Scientist: The target is a DUF5655 domain-containing protein from Bacteroidota, possibly just one domain of it.

Target sequence: MWTCSYCNTDFVKDNQKHSCNERTMVDHFKGKSATTITLYKHFIAELKKIGEFQIHPTKTFIMFSAGKNFAWVHRLGKDYVDITFYFDEAHEDNLCFYKIARVPGSTQHNHYFRMMANEDVNEEVKKFMKMAMDRVVQ

Starting nanobody: QVQLVESGGGLVQAGGSLRLSCAASGSDFEDIMIGWYRQAPGKQRDFLAVITFEGDTYYADSVKGRFTISRDNAKNTAYLQMNSLKVEDTAVYYCAASDGNDVDFDYWGQGTQVTVSS

The predicted pose of the binder on its target:
């Protein structure tokens, strides 16, 4: 079994040709430091331990979905990665989120997490990663 | 920088309809959130509707069922279809945009006047 590092889809054959947004992912990584890319890859590795998901980049975002979107990278910064989690309620008083904001007229609460080191994906963050994924998994 | 231009305002009789347009430039439109607000004289700016970059829509209770927000990514334009208009809908209507999926609207149009007569 081989997993595409861009879209996180499993295939029977190693390096199997397939249509995914590989070019868009390459564009996201262009000009980014090795530290930023390592942080992203560490986040993906931790997320894979929680469950199955797909990666869908746009020009601005890298979306994570399990049928529906549950989180996304909204910024690959200078030696950091900013990730947004979507919940139906605000999880106040959690130090891992530097901002929580409600989409007007909705129950959608965007929770903003800045990852500056692999260790920032700690037990609290992993709990919220699981909660976000569980919210959309059937 | 995002630039927003509203159009489609005007005078309409109560019970009538109008469609407002919000043309955007200077951004990747498919990745921005668009909202509609209005402001009547002497009042605070009121939220009406929002459409996310994923296409989800949300409405203020006062307009739900009467107003519909939509977007056409090919034309870099968002719309507000307003039906069953009431005199209390008279206001200047603004579209707004956020950058980077932020819920804080940093970009605003100049507004278009909607006047509903009885």
């Amino acid at each position: 079994m081989w997993t595409c590092s861009y879209c996180n889809t499993d295939f029977v054959k190693d390096n199997q040709k397939h249509s995914c947004n590989e070019r868009t992912m390459v564009d996201h990584f262009k000009g980014k430091s090795a530290t930023t890319i390592t942080l992203y890859k560490h986040f993906i590795a931790e997320l894979k331990k929680i469950g199955e998901f797909q990666i869908h980049p746009t020009k601005t975002f890298i979306m994570f979905s399990a049928g529906k979107n549950f989180a996304w990278v909204h910024r690959l910064g200078k030696d950091y990665v900013d990730i947004t989690f979507y919940f139906d309620e605000a999880h106040e008083d959690n130090l891992c989120f530097y901002k929580i904001a409600r989409v007007p007229g909705s129950t959608q609460h965007n929770h903003y997490f800045r990852m500056m080191a692999n260790e920032d994906v700690n037990e609290e963050v992993k709990k919220f990663m699981k909660m976000a994924m569980d919210r959309v998994v059937q | 920088q995002v630039q927003l231009v509203e159009s489609g305002g005007g005078l309409v009789q109560a019970g009538g309809s109008l469609r407002l347009s919000c043309a955007a430039s200077g951004s990747d439109f498919e990745d921005i959130m668009i909202g509609w607000y209005r402001q009547a004289p002497g009042k605070q700016r009121d939220f009406l509707a929002v459409i996310t970059f994923e296409g989800d829509t949300y409405y203020a209770d006062s307009v739900k069922g009467r107003f519909t927000i939509s977007r056409d990514n090919a034309k870099n334009t968002a719309y507000l279809q307003m039906n069953s208009l009431k005199v209390e809908d008279t206001a200047v209507y603004y579209c707004a945009a956020s950058d980077g999926n932020d819920v804080d609207f940093d970009y605003w149009g100049q507004g278009t006047q909607v006047t509903v007569s009885s």

Where is the site?

Colleague: Numbering each chain sequentially, it covers target strands bearing Met63, Trp72 and Tyr86, and nearby loops including Thr58 to Phe61 and Val103 to Gln108. The structures and binding outcomes here are all predictions, with no experimental measurements behind them.

Scientist: Judge the D31T/Y58S mutant: does binding drop?

Colleague: Yes, it is predicted to drop sharply. Binder Asp31 in CDR1 hydrogen-bonds to target Thr58 and Thr60, while binder Tyr58 in CDR2 lies against target Val103, Gly105 and Ser106. The mutant has no reliable pose, and either loss could be responsible.

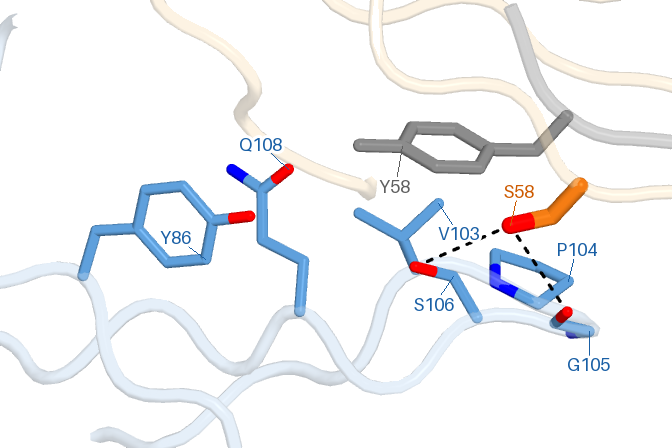
Y58S near target Val103, Gly105 and Ser106, with the old side chain gray, the new one orange and target residues blue. Each close-up shows one of several predicted models, with close polar atoms joined by dashes; the discussion ignores those that don't recur across predictions.

Scientist: How would binding shift with E30Y/E54P/Y58R/D104Y?

Colleague: It would likely weaken, and the placement becomes uncertain. Binder Glu30 and Asp104 only graze the target, but Glu54 hydrogen-bonds to target Asn69, which proline's side chain cannot do. The ring at binder position 58 also goes, so blame is hard to assign.

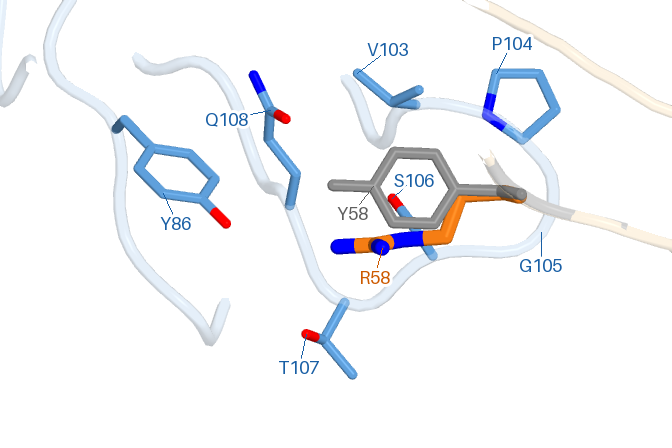
Y58R laid onto the earlier design's pose, near target Val103, Gly105 and Ser106.

Scientist: Is Y58L alone favourable or unfavourable?

Colleague: Strongly unfavourable in the prediction, with no dependable binding mode. Leucine is hydrophobic but branched, so covering the target's Val103 to Ser106 loop may require a flat ring.

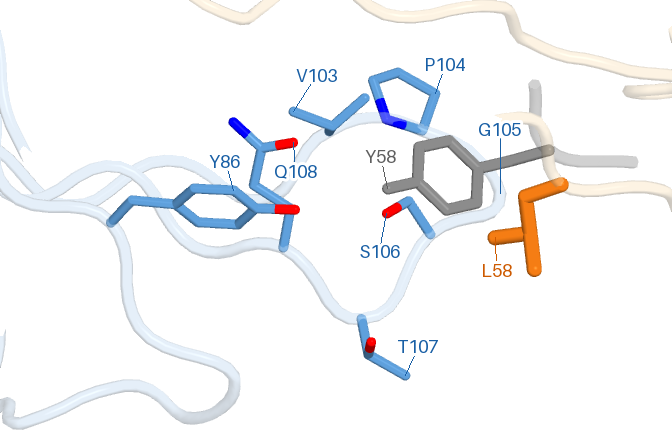
Y58L beside target Val103, Gly105 and Ser106.

Scientist: Does Y58R alone reduce affinity?

Colleague: Yes, predicted affinity falls steeply, and no convincing complex forms. A flexible, charged arginine is probably a poor replacement for a rigid ring resting on an uncharged loop.

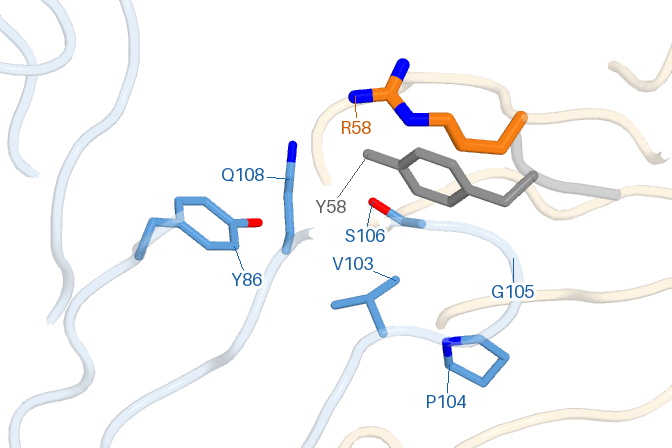
Y58R beside target Val103, Gly105 and Ser106.

Scientist: Judge Y58F: does binding drop?

Colleague: No, it is expected to hold about steady. Phenylalanine keeps the packing on target Val103, Gly105 and Ser106, suggesting that the ring matters and the hydroxyl is dispensable. The starting design remains the incumbent, our best so far.

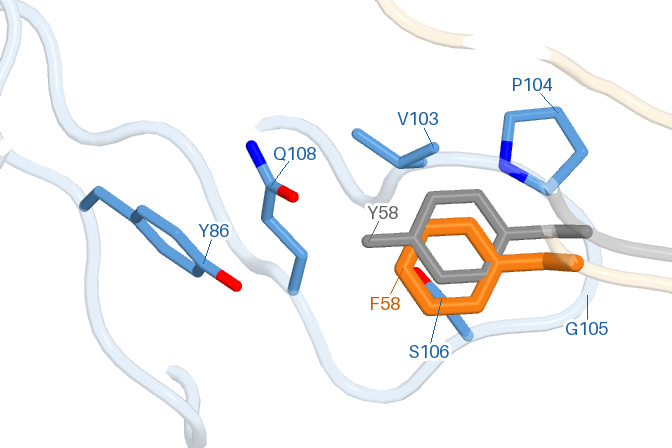
Y58F beside target Val103, Gly105 and Ser106.

Scientist: How would binding shift if the binder took on E54Q/Y58W?

Colleague: It is predicted to strengthen, making this the incumbent. Binder Gln54 gives up glutamate's hydrogen bond to target Asn69 but packs against both that residue and Trp72. Binder Trp58 rests on target Ser106, while binder Met33 and Val50 now meet target Val103. The neutral amide or the larger ring may help, but their effects cannot be separated.

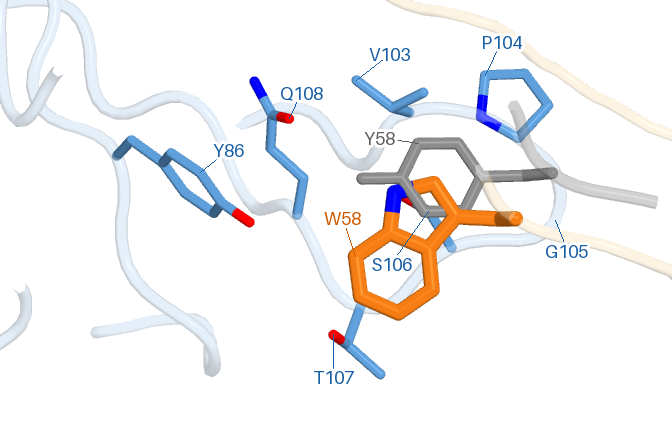
Y58W beside target Val103, Gly105 and Ser106.

Scientist: State whether D28Y/D31L/N101T/V103L is favourable.

Colleague: The prediction is very unfavourable, with no trustworthy pose. The CDR1 substitutions remove binder Asp28's salt bridge to target Lys59 and Asp31's hydrogen bonds. In the incumbent's CDR3, Asn101 hydrogen-bonds to target residues including Trp72 and His74, and Val103 fits against target Ala101 to Val103. Lost polar bonds or crowding by leucine could each contribute.

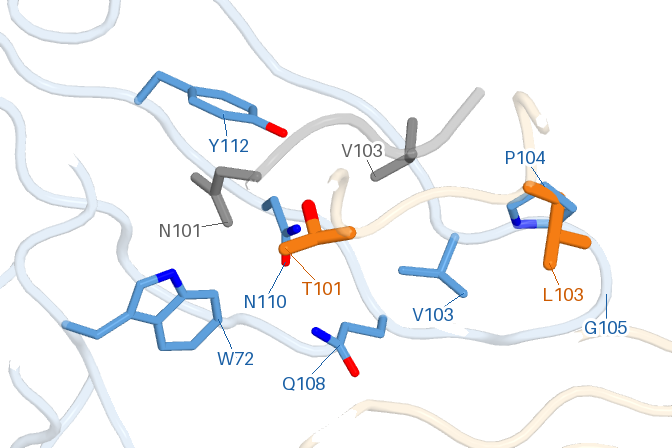
N101T/V103L laid onto the earlier design's pose, near target Trp72, Val103 and Tyr112.

Scientist: Does F53L reduce affinity?

Colleague: No, predicted affinity increases, and this becomes the incumbent. In CDR2, phenylalanine contacts target Phe61, Met63 and Trp72, and leucine keeps the two aromatic partners. Binder Glu30 trades a hydrogen bond to the target's Lys59 backbone for one to His56, Gln54 reaches target Lys68, and the Asp28 salt bridge disappears. The smaller side chain may let the loops settle better.

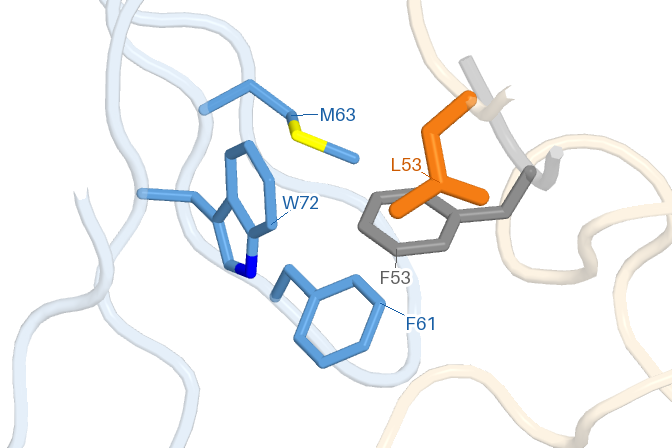
F53L beside target Phe61, Met63 and Trp72.

Scientist: Judge V103A: does binding drop?

Colleague: Yes, modelled binding drops a long way. The binder's valine packs along target Ala101, Arg102, Val103 and Pro104, whereas alanine loses Arg102 and Pro104. Valine's branches probably fill space that a methyl group leaves empty.

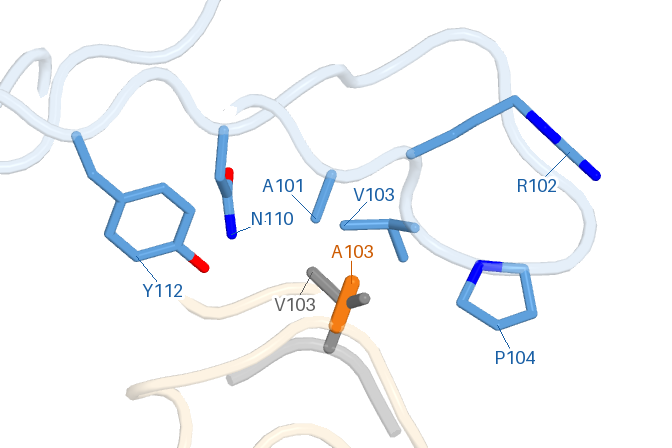
V103A beside target Ala101, Arg102, Val103 and Pro104.

Scientist: What would V50I/Q54F/W58L/D99E do to binding?

Colleague: It would likely weaken greatly, leaving no clear pose. Binder Val50 and Asp99 make little or no contact. Gln54, however, now hydrogen-bonds to target Gln108, which phenylalanine cannot do, and Trp58 loses its ring. The latter echoes Y58L, though neither substitution is isolated here.

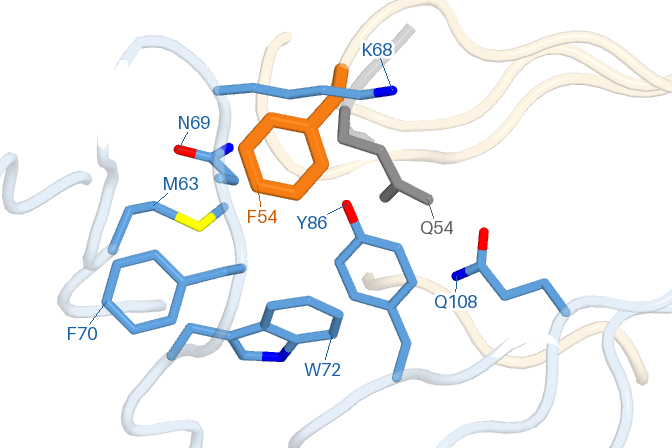
Q54F laid onto the earlier design's pose, near target Lys68, Asn69, Tyr86 and Gln108.

Scientist: Is W58Y/D99L favourable or unfavourable?

Colleague: Markedly unfavourable, as computed. Binder Tyr58 regains target Val103 and Gly105, and Leu99 in CDR3 reaches target Phe61, where aspartate had no steady contact. Meanwhile binder Met33, Gln54 and Phe105 lose packing on target Val103, Lys68 and Pro104, respectively. These exchanges don't readily explain so large a decline.

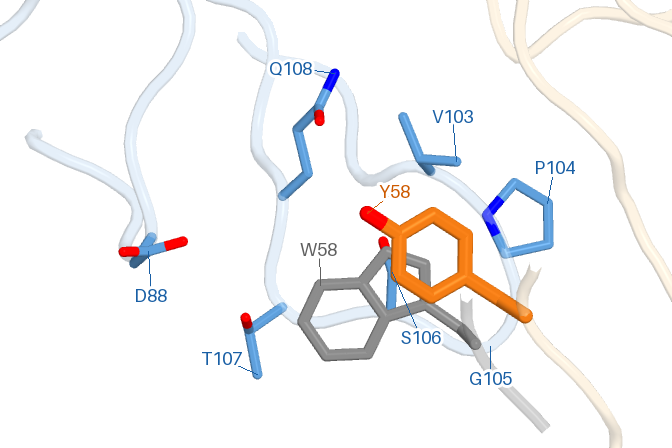
W58Y beside target Val103, Gly105 and Ser106.

Scientist: Does M33Y/V50P/L53I/D106G reduce affinity?

Colleague: No, affinity is expected to rise, so this is the new incumbent. Binder Tyr33 keeps methionine's packing on target Val103 and adds a hydrogen bond to Asn110. Binder Pro50 meets target Gly105, and Ile53 recovers target Met63 while keeping Phe61 and Trp72. Binder position 106 has no lasting contact either way. The closer fit plausibly helps, but no single substitution can take the credit.

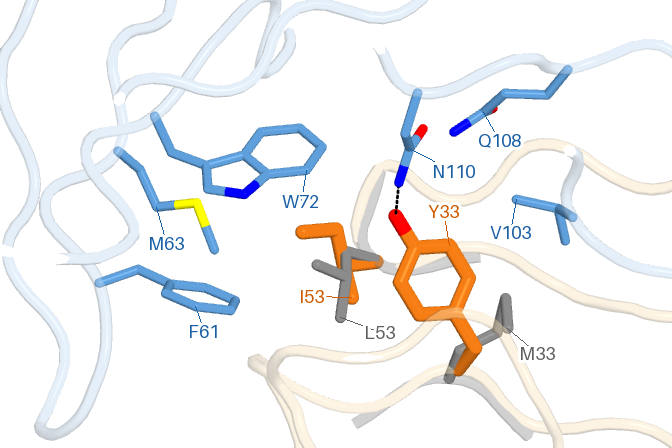
L53I/M33Y near target Phe61, Met63, Trp72, Val103 and Asn110.

Scientist: Judge D31N/I53L/D56N/F105W: does binding drop?

Colleague: Yes, the predicted drop is large. Binder Asn31 still hydrogen-bonds to target Thr58 but no longer to Thr60, and Leu53 loses target Met63. At binder position 56, a salt bridge to target Lys68 becomes a neutral hydrogen bond, while Trp105 packs on target Pro104 as phenylalanine does. Since leucine at 53 works in an earlier incumbent, the lost carboxylates are plausible causes, though unproven.

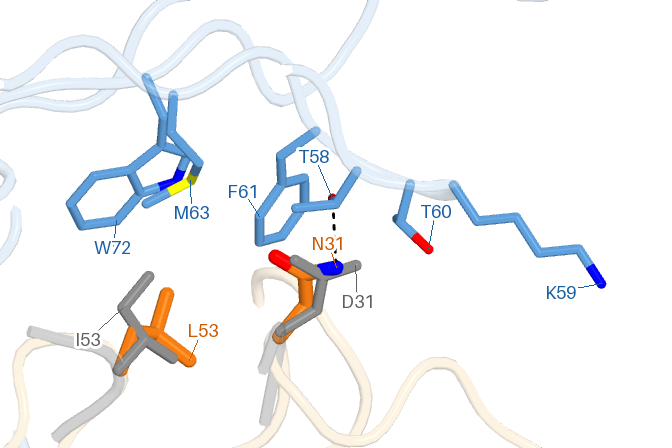
D31N/I53L near target Thr58, Thr60, Phe61, Met63 and Trp72.

Scientist: How would binding shift with D28I/Y33R?

Colleague: It would likely weaken severely, and the binder cannot be placed with confidence. Isoleucine's side chain cannot replace binder Asp28's hydrogen bond to the target's Lys59 backbone. Arginine puts a charge where binder Tyr33 covers hydrophobic target Val103 and bonds to Asn110.

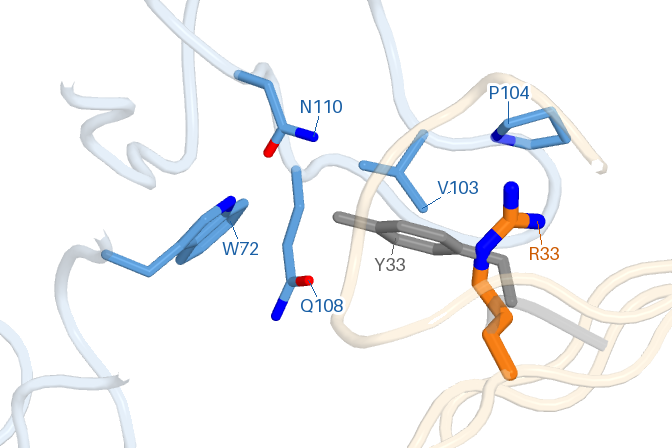
Y33R beside target Val103 and Asn110.

Scientist: Is Y33R/N101S favourable?

Colleague: It is predicted to be highly unfavourable, again without a settled pose. Besides losing Tyr33, the binder shortens Asn101, which rests on target Phe61. Arginine at 33 is common to both of these mutants and is therefore suspect, but it never appears alone.

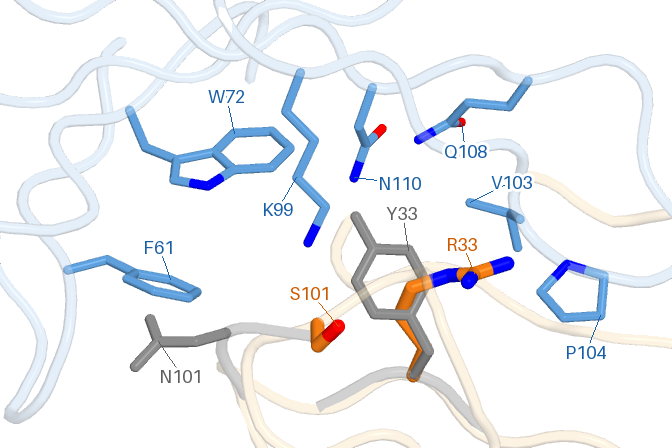
N101S/Y33R laid onto the earlier design's pose, near target Phe61, Val103 and Asn110.

Scientist: Does T52Q reduce affinity?

Colleague: Yes, computed affinity decreases greatly, and no credible pose emerges. Binder Thr52 only brushes target Val103 and Gln108, so lost contacts explain little. Glutamine may be too long for the space, or may disturb the shape of CDR2.

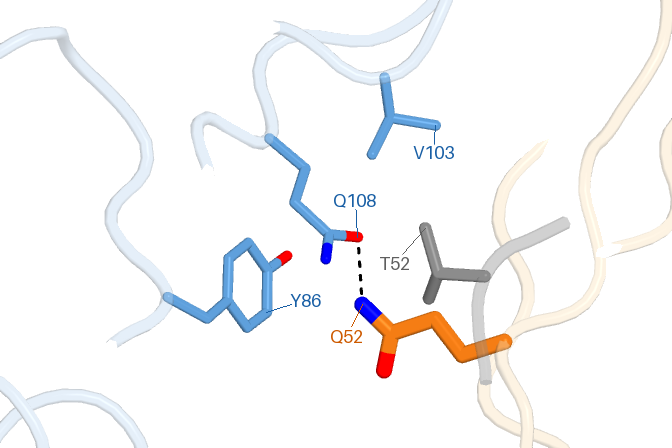
T52Q near target Tyr86, Val103 and Gln108.

Scientist: Which design is best overall?

Colleague: The incumbent carrying M33Y/V50P/F53I/E54Q/Y58W/D106G relative to the start. It has a confidently modelled interface and is predicted to bind far better than the starting nanobody.

Final sequence: QVQLVESGGGLVQAGGSLRLSCAASGSDFEDIYIGWYRQAPGKQRDFLAPITIQGDTWYADSVKGRFTISRDNAKNTAYLQMNSLKVEDTAVYYCAASDGNDVDFGYWGQGTQVTVSS

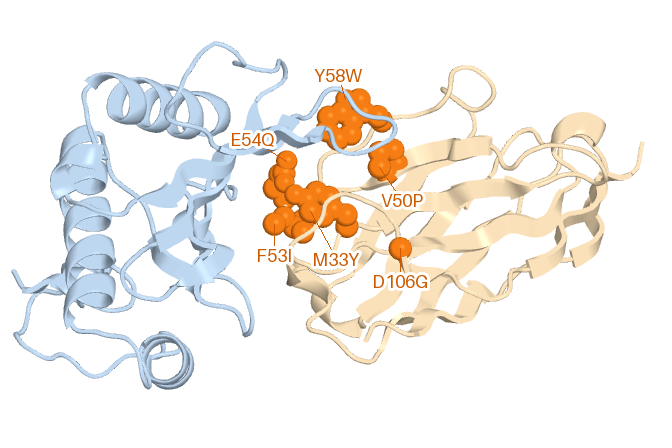
The final complex, with the target pale blue, the binder pale orange and side chains that differ from the start shown as orange spheres.

Scientist: So what does this target want from a binder?

Colleague: The predictions favour close packing on two patches. Against target Phe61, Met63 and Trp72, they favour a branched aliphatic residue at binder position 53, with Asn101 also touching Phe61. Along the target's Val103 loop, they favour valine at binder position 103 and an aromatic ring at 58. In the best design, that ring is tryptophan, which packs on target Ser106 and Gln108 and hydrogen-bonds to Thr107. Binder Tyr33, Phe47, Pro50 and Phe105 cover more of the same loop.

Polar contacts surround this packing. Binder Asp31 bonds to target Thr58 and Thr60, Asp28 to the Lys59 backbone, Glu30 to His56, Tyr33 to Asn110, Gln54 to Gln108 and Asp56 to Lys68, although none of these is tested alone.

On the binder, the clearest things to avoid are leucine or arginine at 58, alanine at 103 and glutamine at 52. With less certainty, because they come only in combinations, the predictions also argue against replacing Asp31 or putting arginine at 33.